The binder covered a patch of β-strands and loops on archaeal translation initiation factor 5A, where hydrophobic side chains lay among charged ones. It was a nanobody, numbered here sequentially along its chain.

Target sequence: METKFAAVTSLRKGSYIVIDDKPCIIKSMDISKTGKHGHAKARIEAIGLIDGQKRVIVKPGHENVPVPIIEKRRAQVLSINEHANIMDMETYETFSAEVDEEIKGQIKEGKQVEYWKISGKNIIKRVV

Starting nanobody: EVQLVESGGGLVQAGGSLRLSCVASGISLSGAILAWYRQPPGNERDWVATILLALKSYADSVKGRFTVSRDNAKNTLYLQMNSLEPEDTATYYCWDIERDIWGQGTLVTVSS

All structures and outcomes came from computational predictions assessed at the interface, not from measurements. Every replacement was in the binder, and each variant was compared with the baseline, the best design up to that point.

The first variant combined Leu52→Lys and Leu53→Lys in CDR2. Leu52 had grazed target Ile118 and Ile123, while Leu53 had packed against target Trp116, Ile123 and Lys125. With these replacements, the complex was predicted to be less stable. No reliable pose emerged; two positive charges probably suited this largely nonpolar patch poorly.

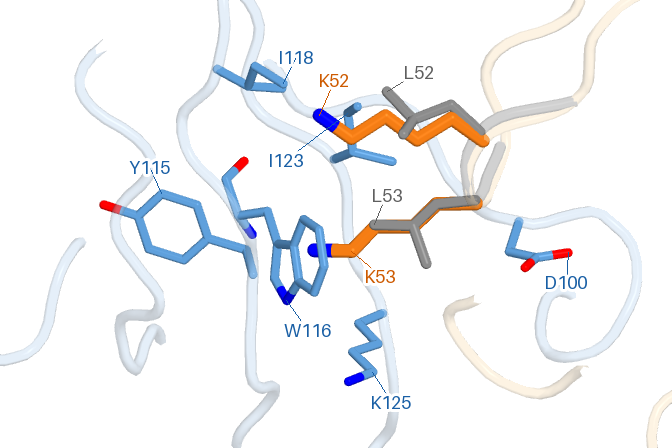
Leu52→Lys and Leu53→Lys near target Trp116, Ile123 and Lys125, with old side chains gray, new ones orange and target residues blue. These views use one predicted model apiece and draw its polar contacts as dashes; a bond that most other predictions lack is treated as absent in the text.

Ala54→Val was paired with Ser57→Asn, also in CDR2. Ala54 had lightly touched target Glu98, Val99, Asp100 and Ile123; Ser57 had rested on target Ile50 and hydrogen-bonded to its backbone. Carrying both, the nanobody was expected to bind worse than the baseline. Its placement was uncertain, and the two effects could not be separated.

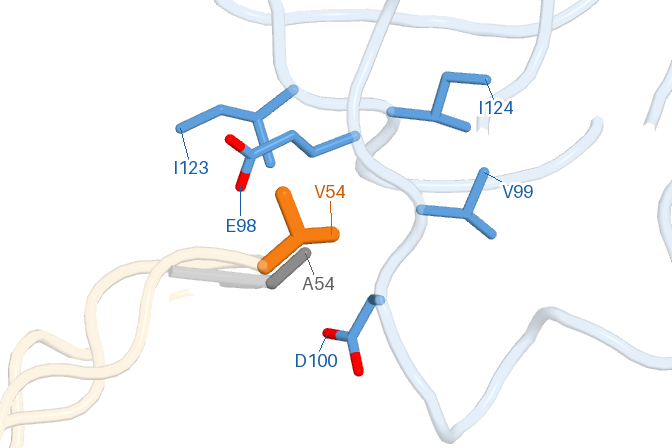
Ala54→Val near target Glu98, Val99 and Asp100.

Leu52→Ile was tested alone, altering the side chain that skimmed target Ile118 and Ile123. It appeared to leave predicted affinity higher. Ile52 packed against target Leu49, suggesting that branching nearer the backbone fitted this hydrophobic spot better. This variant became the baseline.

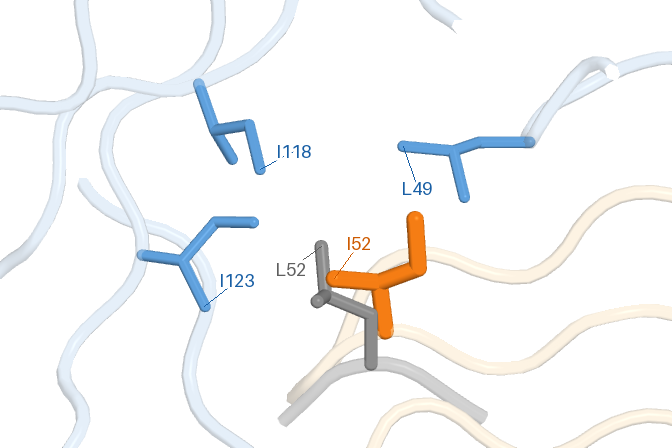
Leu52→Ile with target Leu49, Ile118 and Ile123.

Ile52→Phe and Leu53→Pro changed the residues lying against target Leu49 and Trp116, respectively. Scored against the baseline, the variant's predicted binding was judged far worse. No dependable arrangement was found. Proline may have distorted the loop, or phenylalanine crowded its neighbors.

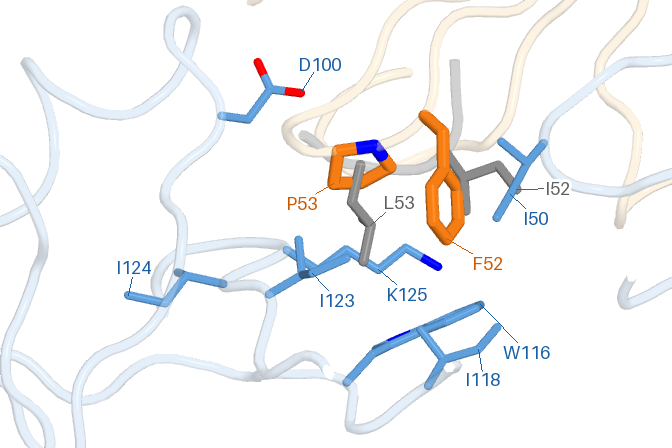
Ile52→Phe and Leu53→Pro near target Trp116, Ile118 and Ile123.

Leu53→Phe was combined with Ile97→Met in CDR3. Leu53 had contacted target Trp116, Ile123 and Lys125, while Ile97 had touched target Ile25 and formed a backbone hydrogen bond to Lys27. Predicted affinity rose sharply. Phe53 kept the same partners and Met97 reached target Leu49. Binder Ile52 gained contact with target Trp116, although binder Thr50 lost a hydrogen bond to the Leu49 backbone. A broad ring and a flexible chain plausibly filled the hydrophobic surface better, but neither could be credited alone. Both were carried forward.

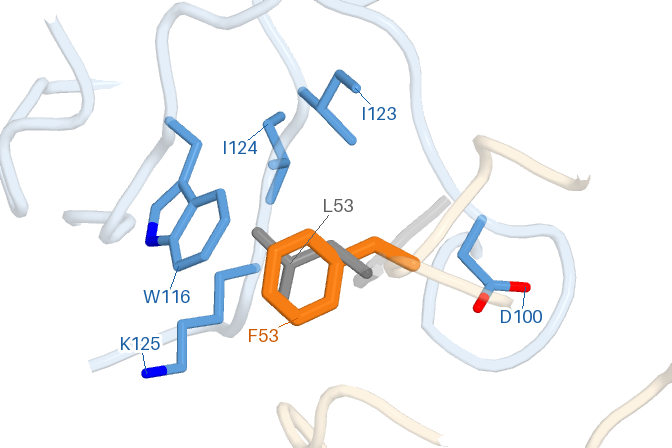
Leu53→Phe with target Trp116, Ile123 and Lys125.

Phe53→Ile and Ala54→Tyr altered the ring against target Trp116 and the methyl group against target Glu98 and Asp100. With this pair, the modelled complex was much less stable. It lacked a credible pose, perhaps because an aromatic contact was removed while bulk was added in a tight space.

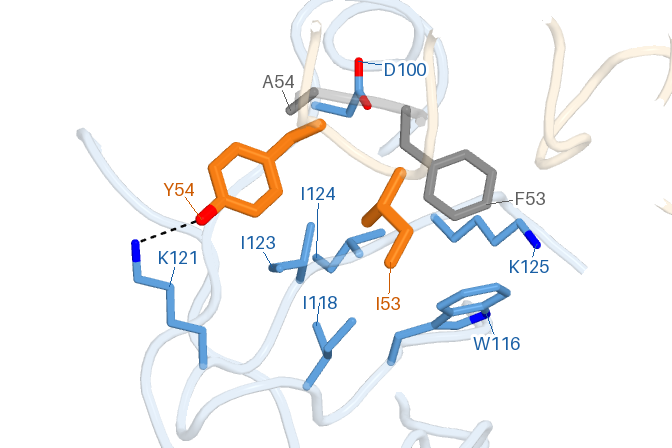
Phe53→Ile and Ala54→Tyr near target Asp100, Trp116 and Ile123.

Ser57→Leu removed the serine hydrogen-bonded to the backbone of target Ile50. Carrying it, the nanobody was predicted to bind far worse and could not be placed reliably. Leucine's side chain cannot form that bond and may also have been too bulky.

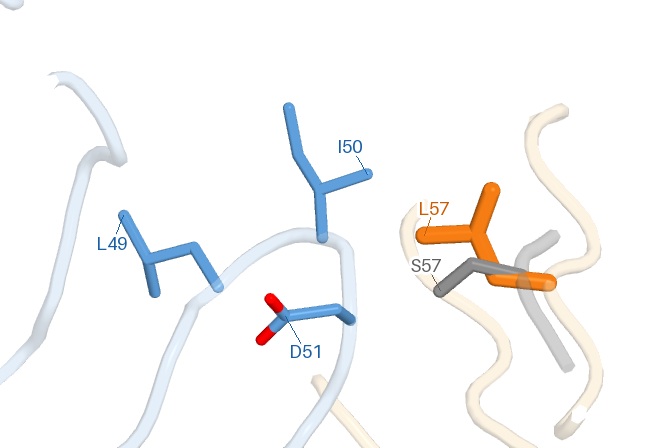
Ser57→Leu near target Leu49, Ile50 and Asp51.

Ser57→Ile changed the same contact, alongside Asp100→Glu in CDR3, where the aspartate had formed a salt bridge with target Lys13. The pair seemed to leave computed affinity much lower, with the pose unresolved. Another nonpolar residue at position 57 was a plausible cause, though the longer acid may have contributed.

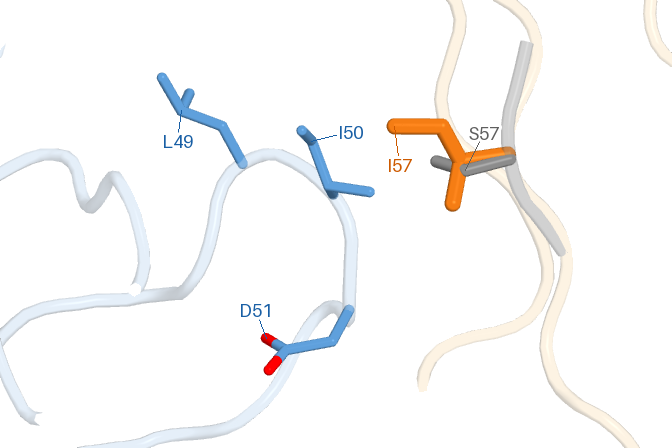
Ser57→Ile near target Leu49, Ile50 and Asp51.

Ala54→Gly accompanied Leu55→Phe in CDR2. Ala54 had packed against target Glu98 and Asp100, and Leu55 against target Ile50 and Ile123. Modelled binding was judged far worse than the baseline's. The nanobody adopted a different pose, with Gly54 only brushing target Asp100 and Glu102, and Phe55 lying on target Ile50, Asp51 and Gly52. The ring possibly did not fit where leucine had bridged two isoleucines.

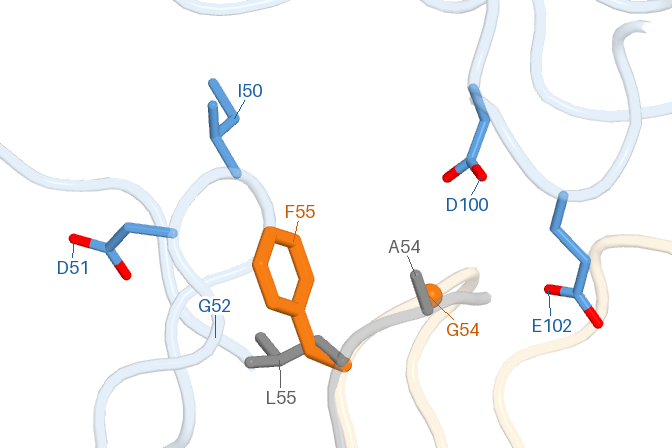
Ala54→Gly and Leu55→Phe with target Ile50, Asp51 and Asp100, the old binder overlaid on the new pose.

Gly31→Ser in CDR1 was paired with Leu55→Tyr. Gly31 had scarcely reached target Lys125, while Leu55 had spanned target Ile50 and Ile123. Predicted affinity fell steeply. Ser31 packed against Lys125, but Tyr55 retained only Ile50. Losing Ile123 may have outweighed the gains, which included separation of binder Asp71 from the like-charged target Glu102.

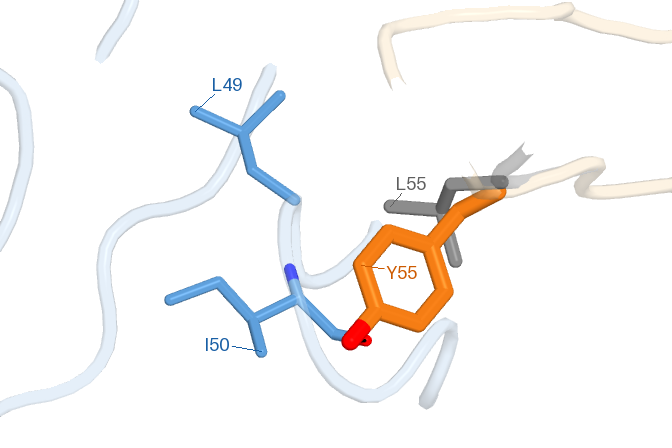
Leu55→Tyr with target Leu49 and Ile50, the old binder overlaid on the new pose.

Ile33→Phe enlarged a CDR1 residue that sat against target Tyr16 and Trp116. With it, the complex was expected to be far less stable. No trustworthy pose was obtained, suggesting too little room for another ring beside these two aromatic residues.

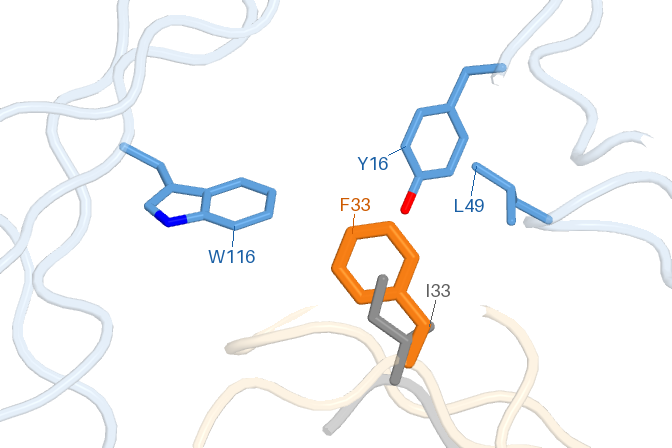
Ile33→Phe near target Tyr16, Leu49 and Trp116.

Phe53→Pro replaced the ring resting on target Trp116, Ile123 and Lys125. Carrying this change, the nanobody was predicted to bind much worse, and its position was uncertain. Proline probably sacrificed hydrophobic coverage while constraining the CDR2 backbone.

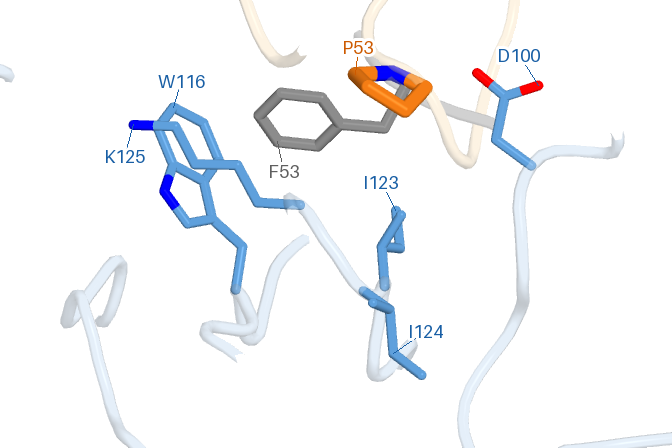
Phe53→Pro near target Trp116, Ile123 and Lys125.

Ile33→Val and Ser57→Asn altered the contacts with target Tyr16 and Trp116 and with target Ile50, respectively. Together they appeared to leave predicted affinity higher. Val33 kept Trp116, and Asn57 packed against Ile50 without serine's hydrogen bond. Binder Thr50 regained its bond to the backbone of target Leu49, and binder Met97 added target Ile25. The smaller valine may have let neighboring residues settle closer, although neither replacement was isolated. The pair entered the baseline. Asparagine's acceptance here hinted that valine at position 54 had caused the earlier loss, though the background differed.

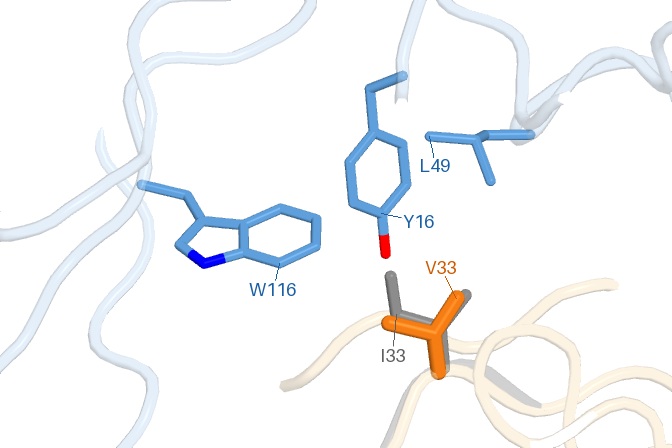
Ile33→Val with target Tyr16, Leu49 and Trp116.

Leu55→Phe was combined with Trp95→Glu in CDR3. Leu55 had touched target Ile50, Lys121 and Ile123, and Trp95 target Lys27 and Ile47. Against the baseline, computed binding was judged far worse. The pose shifted: Phe55 lay along target Leu49 to Gly52, Glu95 formed a salt bridge with target Lys13, and binder Val33 lost target Trp116. The new charge pair apparently could not offset the disrupted packing.

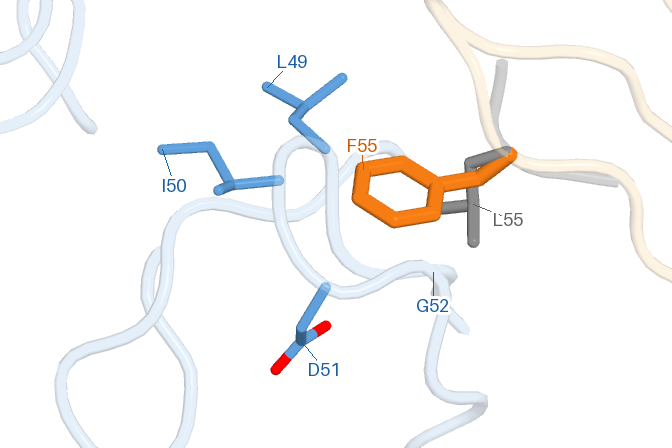
Leu55→Phe with target Leu49 to Gly52, the old binder overlaid on the new pose.

Ile52→Phe and Asn57→Gly replaced residues packed against target Leu49 and Trp116 and against target Ile50, respectively. Predicted affinity dropped markedly. Phe52 contacted target Tyr16, Leu49 and Ile118, while Gly57 hardly reached Ile50. Both Phe52 and binder Val33 were out of contact with Trp116, so the larger ring may have rearranged the hydrophobic core.

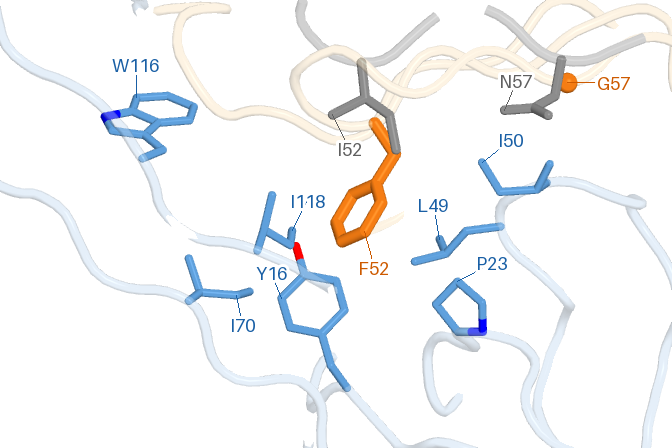
Ile52→Phe and Asn57→Gly with target Tyr16, Leu49, Ile50 and Trp116.

Asn57→Gly alone removed the side chain resting on target Ile50. The resulting complex was predicted to be far less stable. Gly57 made only marginal contact, binder Phe53 lost target Ile124, and binder Asn72 lost its backbone hydrogen bond to target Glu102. Reduced packing and a looser loop were likely causes. Glycine alone could thus account for the preceding loss, leaving the effect of Phe52 unresolved.

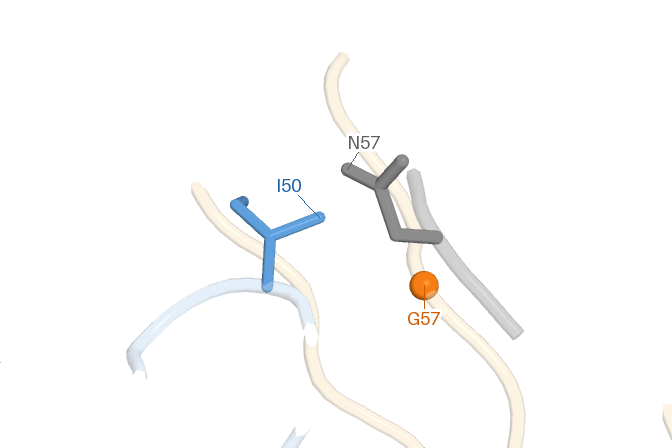
Asn57→Gly beside target Ile50.

The best design carried Ile33→Val, Leu52→Ile, Leu53→Phe, Ser57→Asn and Ile97→Met. It was predicted to bind far better than the starting nanobody, with a confidently modelled interface.

Final nanobody: EVQLVESGGGLVQAGGSLRLSCVASGISLSGAVLAWYRQPPGNERDWVATIIFALKNYADSVKGRFTVSRDNAKNTLYLQMNSLEPEDTATYYCWDMERDIWGQGTLVTVSS

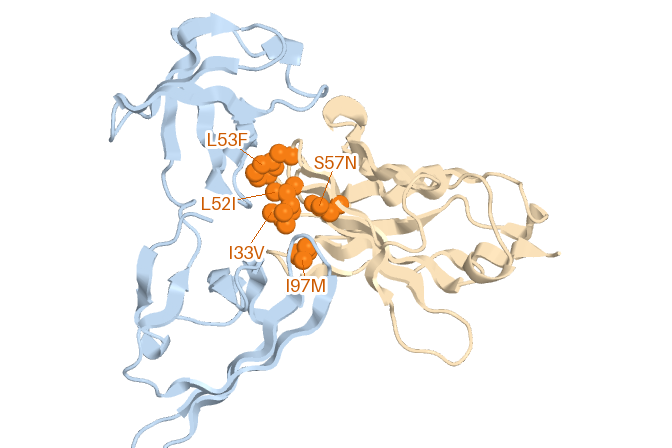
The final complex, with the target pale blue, the binder pale orange and side chains differing from the start as orange spheres.

Overall, the predictions favored closely fitted hydrophobic side chains over target Leu49, Ile50, Trp116 and Ile123. In the binder, this meant a compact aliphatic residue at 33, isoleucine at 52, phenylalanine at 53, alanine at 54 and leucine at 55, with methionine at 97 reaching target Ile25 and Leu49. Position 57 suited a small polar side chain, serine or asparagine, against target Ile50. The best design also kept binder Trp95 against target Lys27 and Ile47, and salt bridges from binder Asp100 to target Lys13 and Lys27 and from binder Arg70 to target Asp100, though none was tested alone. Single replacements argued against phenylalanine at 33, proline at 53, and leucine or glycine at 57. Paired replacements, less conclusively, argued against lysines at 52 and 53, size changes at 54, and aromatic rings at 52 or 55.